# A nanobody against a sea star fibrinogen-domain protein

A tyrosine set between a cysteine and a histidine lay at the heart of the site, surrounded by loops bearing aromatic and acidic side chains. The target was a fibrinogen C-terminal domain-containing protein from Asteroidea, the sea stars, and the binder was a 114-residue nanobody (VHH).

Target sequence, possibly a single domain of the protein: MQVDCSISSTEIQPSVLVDNAWIKRSCQDFAMEGHVVSGIYTIYPTALSHGLQVYCDMETDGGGWIVIQRRQDGSVDFYRDWADYQVGFGDLSGEFWIGNDILRNLTEKGTWQLRVDLEDWDNVAVYADYGQFQVLGDKYKLWVGSYIANSTAGDSLSSHNGKYFTTKDQDNDNGVYNCAEFSKGGWWYDNCYHSNLNGMYMYYQTQGDPASDGIVWSSWKEMLSLKKSSIKIKRLLV

Starting nanobody: QVQLQESGGGLVQAGGSLRLSCAASGSDLENLEVGWYRQAPGKQREFVAISWFTLTSEAGSVKGRFTISRDNAKNTVYLQMNSLEPEDTAVYYCNVKRGDTKYWGQGTQVTVSA

Backbone model:
Amino acid sequence: MQVDCSISSTEIQPSVLVDNAWIKRSCQDFAMEGHVVSGIYTIYPTALSHGLQVYCDMETDGGGWIVIQRRQDGSVDFYRDWADYQVGFGDLSGEFWIGNDILRNLTEKGTWQLRVDLEDWDNVAVYADYGQFQVLGDKYKLWVGSYIANSTAGDSLSSHNGKYFTTKDQDNDNGVYNCAEFSKGGWWYDNCYHSNLNGMYMYYQTQGDPASDGIVWSSWKEMLSLKKSSIKIKRLLV
Amino acid sequence: QVQLQESGGGLVQAGGSLRLSCAASGSDLENLEVGWYRQAPGKQREFVAISWFTLTSEAGSVKGRFTISRDNAKNTVYLQMNSLEPEDTAVYYCNVKRGDTKYWGQGTQVTVSA
Repeated sequence: MQVDCSISSTEIQPSVLVDNAWIKRSCQDFAMEGHVVSGIYTIYPTALSHGLQVYCDMETDGGGWIVIQRRQDGSVDFYRDWADYQVGFGDLSGEFWIGNDILRNLTEKGTWQLRVDLEDWDNVAVYADYGQFQVLGDKYKLWVGSYIANSTAGDSLSSHNGKYFTTKDQDNDNGVYNCAEFSKGGWWYDNCYHSNLNGMYMYYQTQGDPASDGIVWSSWKEMLSLKKSSIKIKRLLV
Repeated sequence: QVQLQESGGGLVQAGGSLRLSCAASGSDLENLEVGWYRQAPGKQREFVAISWFTLTSEAGSVKGRFTISRDNAKNTVYLQMNSLEPEDTAVYYCNVKRGDTKYWGQGTQVTVSA
């Protein structure tokens, strides 16, 4: 039985609606169909000519999140060149960066929200929510805004709004020195950062000393390096 | 090559205050990670405070009592130490990280009497 949404004109062109309704363009489309298991899904974003494998978080805050970054155990080196950050690296089932080209393409159209989930070495978890997220242009300029004040992690990303992405071999930051070389990562640096989630993974035995190059969300734990992070995006339905 | 000279240590009664200074030469401190560490007799060196650009952190045992600051025009790092306790007795070292290389001062003795 074919069931359509409310139709004001009493007629729906089946080929247009059926074609669009069957295409899963994001993790949210799977979540809306009742998928509740987090894992790897294939989506078909409008901005890409092919399917894209992503990790969907179906459990956090209503599910439907595309995970774009994860840190948990130090298994993947994040001190990478520009080319690696463009294409992405790591393992969707472990630590990874989705890729700046993918981020730009995914956020090209529509309004996207961003969520950061963080965990310290005492296993305390906090989060930061943003109502606007986009990555623009050849230098992957960050557009982030609408920090949600009830977030528990504090805001360590809005100060990076409008900054370009920088890696150790491509300096686009405002600092005198390449911030990626000192911070040991790739990020939207600005002389240098208030957050550094792609920094060096510091194991528990060394976590007690703050450092400039760790996994940092300064509004929460200053320069103490974190145990886990994940960054995820979801399209805001209008 | 960065050279560091600490000063301001000495003997103080419990509850008192000291201000340590660390003057740097051979490099500007403005864009460098700077910090203070201490070593008590018979113990391993431990972290006290760090400053990097606009960010600072202090060890939990001294938070609220010690404050790191810097004066980039004088190329100097400070440690303001308030409400000193006998357990704060140690040699205090300043530290600068330039690239992958750490530079250490000679240390200055702080002794807190009961």

Every structure and outcome here was computed, and none was confirmed by experiment. Numbering runs sequentially along each chain rather than by an antibody scheme, so all residues numbered above 114 are the target's.

In the starting model, the nanobody's CDR2 covered that tyrosine, Y193, and its neighbors. CDR1 reached the target's Y177 and S212, and framework residue F47 rested on D209 and P210. The binder's K63, K97 and D100 formed salt bridges with E222, D213 and K184, respectively. Each candidate was made from the best design so far, called the parent sequence, and compared with it.

## 1. E33R

The first mutation, E33R, replaced a CDR1 glutamate that hydrogen-bonded to the backbone and side chain of the target's S212. According to the prediction, it made the binder far worse at holding the target, and it was dropped. The model could not place this candidate reliably. Arginine probably could not stand in for a carboxylate that accepted hydrogen bonds from the serine.

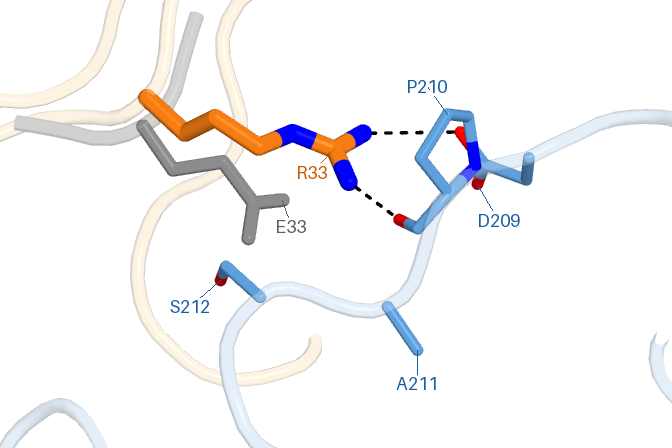
E33R beside target residues D209 to S212, with the old side chain in gray, the new one in orange and the target's residues in blue. The close-ups each come from a single predicted structure, whose polar contacts are dashed; a bond that most other predictions lack is treated as absent in the text.

## 2. I50T and L55T

This candidate changed CDR2 at I50, which lay against the target's P210, and at L55, which touched Y193, S218 and M223. It was expected to bind far less tightly than the parent sequence and was set aside. No dependable binding geometry emerged. The smaller, more polar threonines likely gave up hydrophobic packing, though their separate effects were unknown.

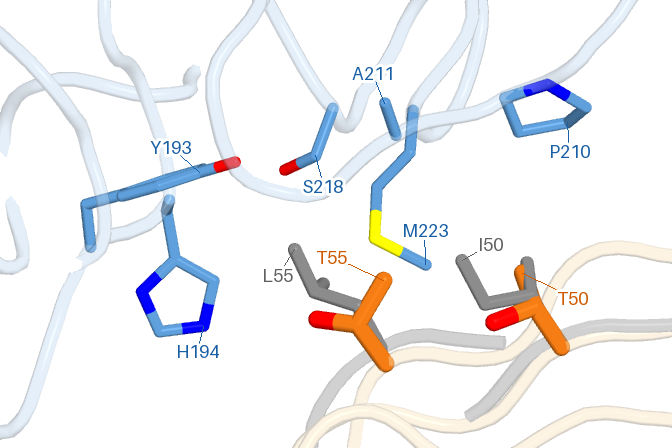
I50T and L55T, laid onto the earlier design's pose, near the target's Y193, P210, S218 and M223.

## 3. S57A

S57A removed the hydroxyl from a CDR2 serine that touched the target's P210 and hydrogen-bonded to E222. What it did, basically, was reduce predicted binding, so serine stayed. Alanine still touched E222 but lost the hydrogen bond and P210. Elsewhere, the binder's N31 and F53 gained contact with F182, while L55 left S218. The missing hydrogen bond was the simplest explanation.

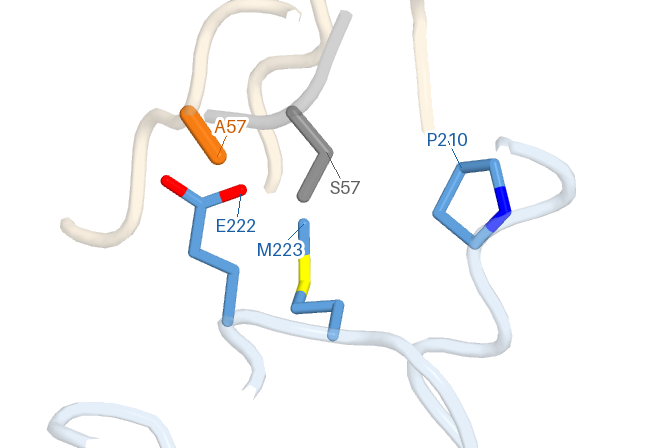
S57A with the target's P210, E222 and M223.

## 4. N31P

N31P put proline in place of a CDR1 asparagine that rested on the target's Y177. Its modelled effect on binding, relative to the parent sequence, was to improve it, and the mutation was carried forward. Proline touched both Y177 and F182, and the binder's E30 also settled against Y177, although L55 lost S218. The rigid, nonpolar ring may have suited these aromatic faces while steadying CDR1.

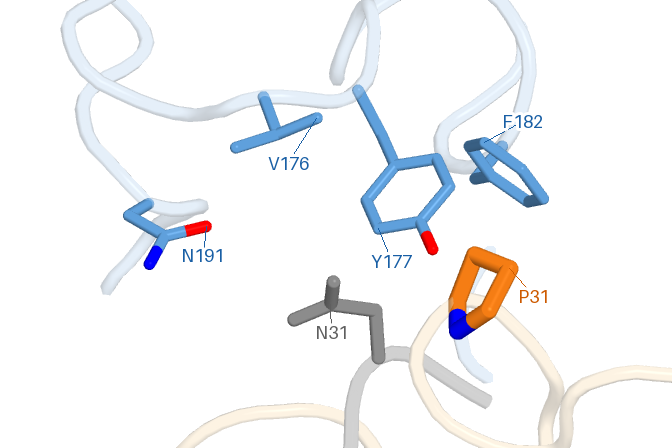
N31P among the target's V176, Y177, F182 and N191.

## 5. L55F and S57R

L55F enlarged the leucine lying against the target's Y193 and M223, while S57R replaced the serine bonded to E222. Introduced into the parent sequence, now carrying P31, the pair produced a large loss in predicted binding and was discarded. The modelled complex was too uncertain to interpret. Crowding along CDR2 was plausible, and any attraction between arginine and E222 apparently did not compensate.

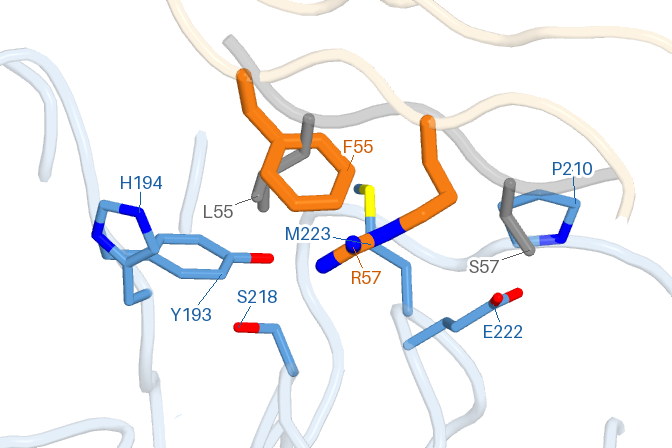
L55F and S57R near the target's Y193, P210, E222 and M223.

## 6. I50W

I50W placed a bulky indole where the parent's isoleucine touched the target's P210 and M223. According to the prediction, the binder became worse at holding the target, and isoleucine was retained. Tryptophan kept those partners and added A211 and S212, but the binder's L55 lost its packing against Y193, as did S57 against E222. The larger ring seemed to gain contact at its neighbors' expense.

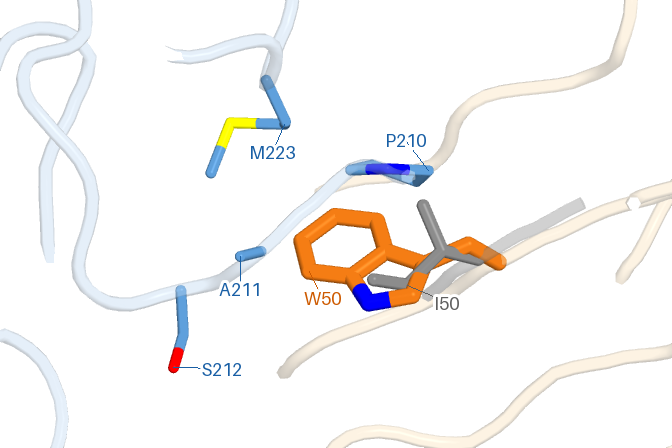
I50W with the target's P210, A211, S212 and M223.

## 7. D28T

D28T altered a CDR1 aspartate that hydrogen-bonded to the target's Y177. The candidate was expected to bind about as well as the parent sequence, which stayed in place. Threonine only grazed Y177, suggesting that the hydrogen bond had contributed little, as is common where water can take a partner's place.

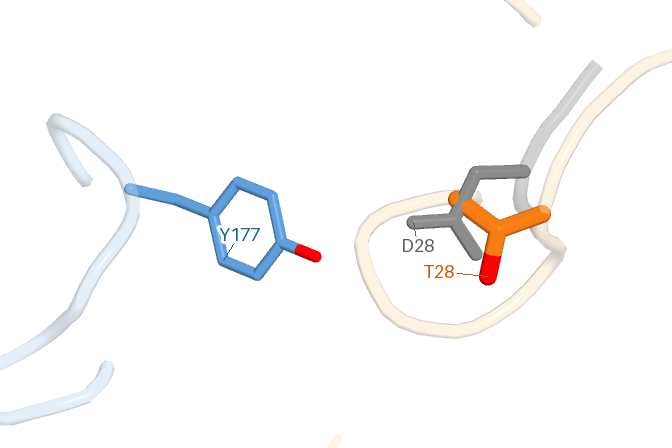
D28T beside the target's Y177.

## 8. E30F

E30F exchanged a CDR1 glutamate lying against the target's Y177 for an aromatic residue. In essence, it reduced computed binding, and it was not kept. Phenylalanine lay against Y177 too, so the contacts did not explain the loss.

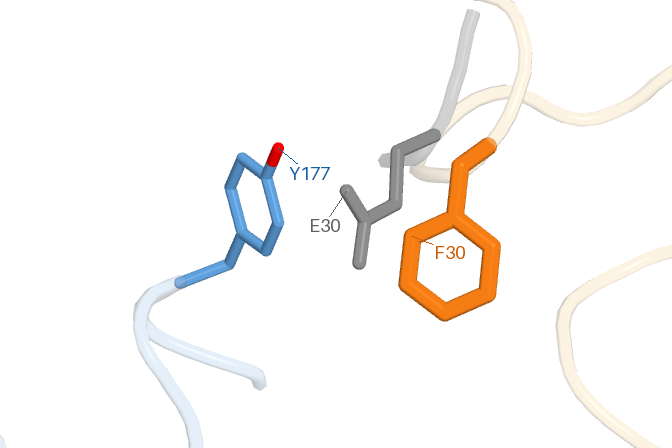
E30F beside the target's Y177.

## 9. P31F and F53Q

P31F replaced the proline touching the target's Y177 and F182, and F53Q replaced a CDR2 ring resting on N191 and C192. What the pair did to predicted binding was essentially nothing, and the parent sequence stood.

F31 touched V176 and Y177 but not F182, and Q53 kept only N191. The binder's W52 gained M223 and L55 regained S218, while E30 left Y177. These shifts may have balanced out, and one mutation could have masked the other.

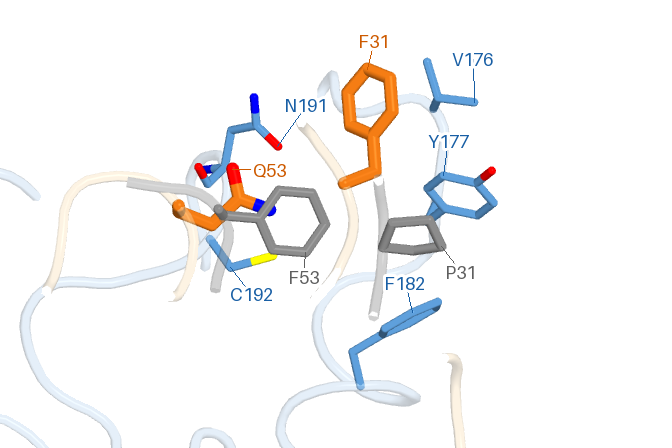
P31F and F53Q with the target's V176, Y177, F182, N191 and C192.

## 10. L32F and F53Y

L32F enlarged a CDR1 leucine that only brushed the target's F182, and F53Y added a hydroxyl to the ring over N191 and C192. Introduced into the parent sequence, they produced no net change in modelled binding, and neither was adopted.

F32 packed against F182, and Y53 added a hydrogen bond to N191 while keeping the earlier packing. The binder's L55 regained S218, but E30 left Y177 and E58 came close to the similarly charged E222. Those costs may have offset the new contacts.

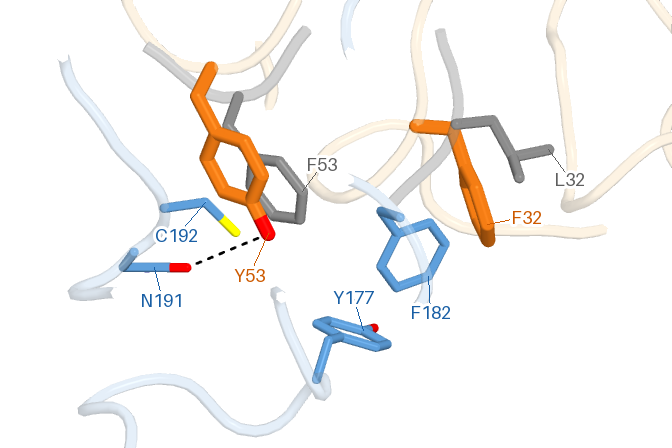
L32F and F53Y with the target's Y177, F182, N191 and C192.

## 11. E30D

E30D shortened the glutamate against the target's Y177 while preserving its charge. According to the prediction, the binder was no better or worse at holding the target, so E30 remained. Aspartate scarcely reached Y177. Taken with E30F, this suggested that acidic or polar character mattered more here than packing against the tyrosine.

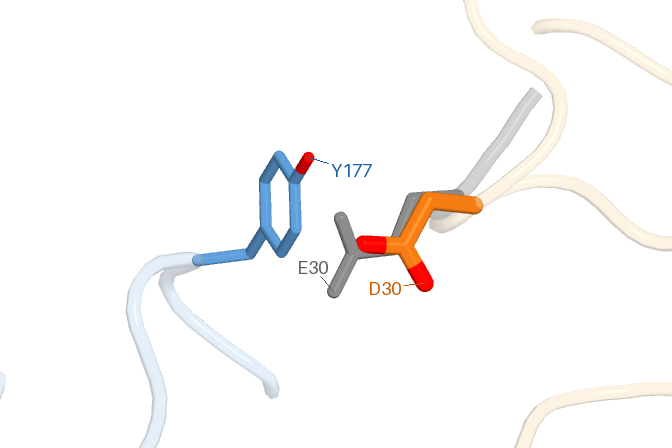
E30D beside the target's Y177.

## 12. P31L

P31L substituted a flexible hydrophobic side chain for the proline against the target's Y177 and F182. This candidate was expected to bind less tightly than the parent sequence, and proline stayed. Leucine held Y177 but lost F182, while the binder's W52 picked up M223 and L55 picked up S218. Proline's shape probably offered more than hydrophobicity alone, although candidate 9 had tolerated phenylalanine here alongside F53Q.

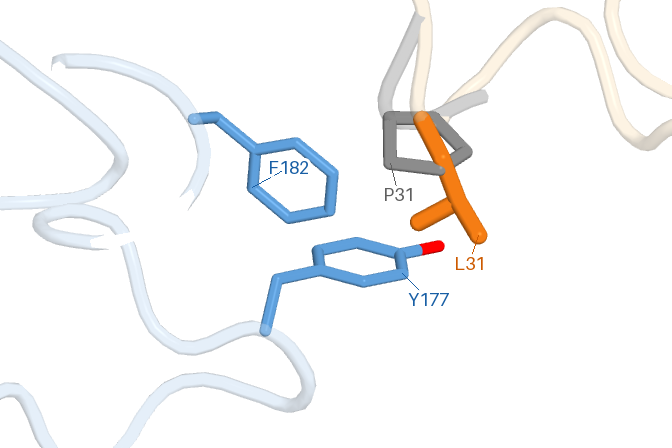
P31L with the target's Y177 and F182.

## 13. D28M

D28M put a nonpolar side chain in place of the aspartate bonded to the target's Y177. Basically, it left predicted binding as it was, and the parent sequence was unchanged. Methionine, like threonine before it, made only glancing contact with Y177, again implying that the hydrogen bond was dispensable.

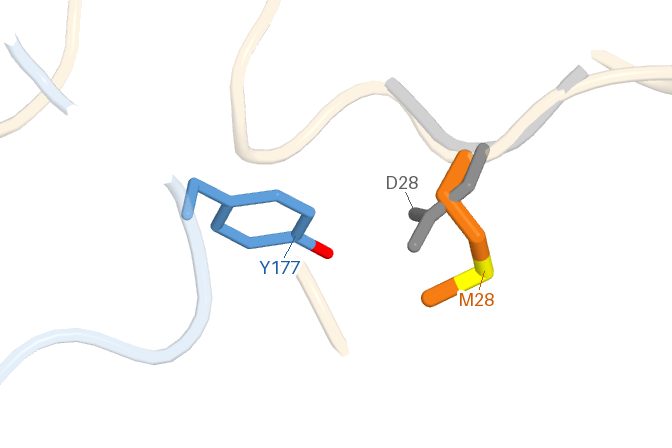
D28M beside the target's Y177.

## 14. D28P and W52I

D28P removed the same bond to Y177, while W52I replaced a CDR2 tryptophan nestled among the target's F182, C192, Y193 and S212. Their computed effect on binding, relative to the parent sequence, was to reduce it, and both were dropped.

P28 hardly touched Y177 and I52 kept only S212, though L55 regained S218. Since position 28 had tolerated other mutations, lost aromatic packing at 52 was the likelier cause, but a backbone effect from proline could not be excluded.

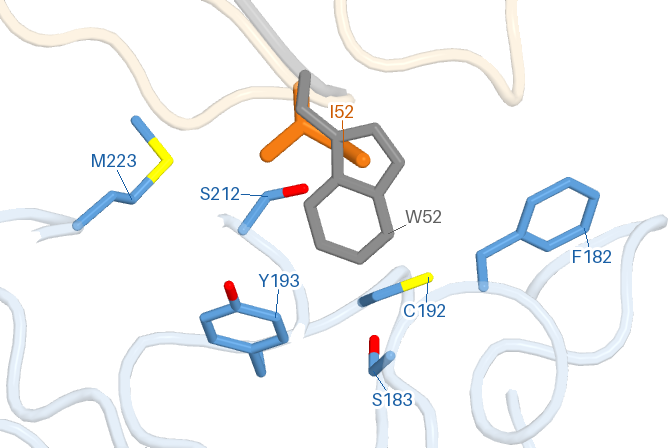
W52I among the target's F182, C192, Y193 and S212.

## 15. D28P and S57F

Here D28P was paired with S57F, replacing residues that hydrogen-bonded to the target's Y177 and E222, respectively. Introduced into the parent sequence, the mutations produced a loss in predicted binding and were not retained.

P28 had no consistent partner. F57 spread over P210, E222 and L224, and the binder's F47 reached G208. As with S57A, the hydrogen bond to E222 was gone, and extra packing apparently did not replace it, although proline's share remained unknown.

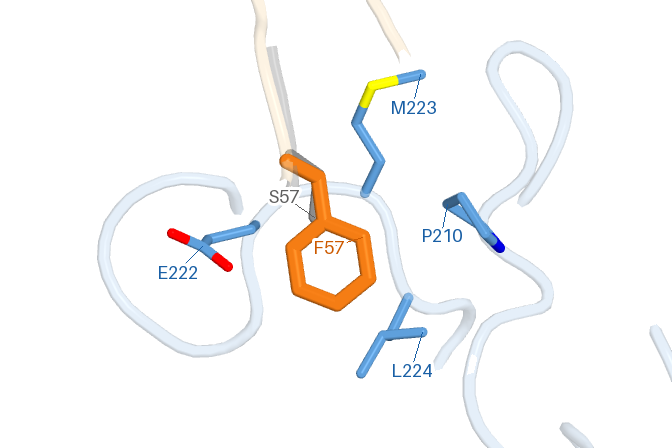
S57F with the target's P210, E222, M223 and L224.

## 16. W52F and T54R

W52F trimmed the ring among the target's F182, C192, Y193 and S212, and T54R lengthened a CDR2 residue that had no stable contact with the target. What this candidate did to modelled binding was improve it greatly, and it became the parent sequence.

F52 gave up C192 but kept F182, Y193 and S212. R54 formed a salt bridge with D190, hydrogen-bonded to that residue's backbone and lay against H194, while L55 regained S218. Engaging a previously unused acidic residue while preserving aromatic packing probably explained the gain, but neither mutation was tried alone.

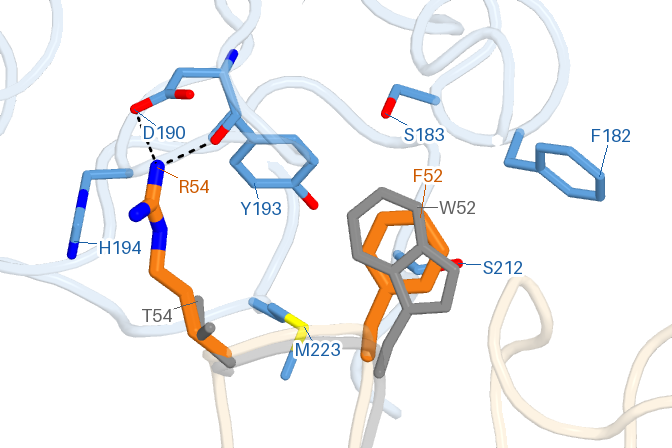
W52F and T54R with the target's F182, D190, Y193, H194 and S212.

## 17. F52I and R54D

F52I removed the ring touching the target's F182, Y193 and S212, and R54D reversed the charge facing D190 and H194. According to the prediction, the pair made the binder far worse at holding the target, and the parent sequence was kept.

I52 again touched only S212. D54 lost D190 and merely skimmed N191 and H194. The loss of aromatic packing and of the salt bridge likely both contributed, perhaps compounded by repulsion between the aspartates.

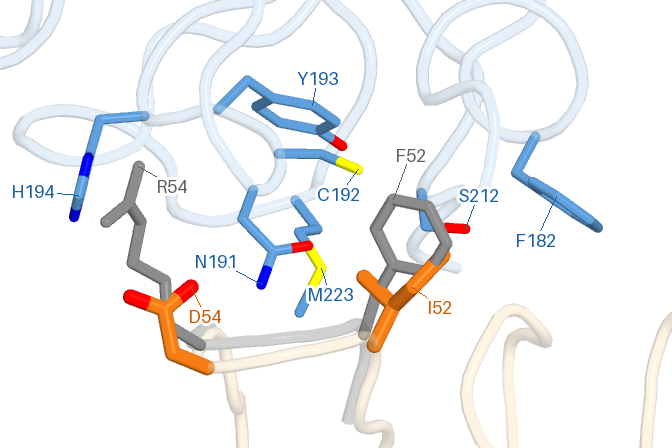
F52I and R54D with the target's F182, N191, Y193, H194 and S212.

## The final design and what the target favored

The best design overall was candidate 16, carrying N31P, W52F and T54R. It was predicted to bind far better than the starting nanobody, and its interface was modelled with confidence.

Final sequence: QVQLQESGGGLVQAGGSLRLSCAASGSDLEPLEVGWYRQAPGKQREFVAISFFRLTSEAGSVKGRFTISRDNAKNTVYLQMNSLEPEDTAVYYCNVKRGDTKYWGQGTQVTVSA

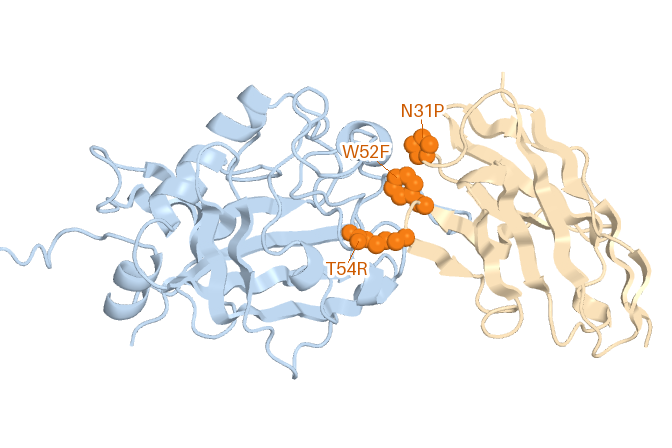
The whole final complex, with the target in pale blue, the binder in pale orange and the side chains that differ from the start as orange spheres.

The predictions favored an interface carried mainly by CDR2, with an aromatic ring at binder position 52 against the target's F182 and Y193, together with arginine at 54 reaching D190 and H194. Around these, they favored medium-sized aliphatic residues, I50 against P210 and L55 against Y193, S218 and M223, and a small hydrogen-bond donor, S57, facing E222.

In CDR1, they favored proline at 31 against Y177 and F182, glutamate at 33 bonded to S212, and an acidic residue at 30. Position 28 accepted threonine or methionine, while 32 and 53 tolerated the paired mutations tried without benefit. The binder's F47, K63 and K97 still contacted P210, E222 and D213 in the final model, but their importance was untested.

The predictions argued against arginine at 33, tryptophan at 50, phenylalanine at 30, leucine at 31 and loss of the hydroxyl at 57. They also disfavored the combinations that put isoleucine at 52, aspartate at 54, threonines at 50 and 55, or bulkier residues at both 55 and 57. A larger side chain often touched more of this target without improving predicted binding, so matching its shape and charge appeared to matter more than covering it.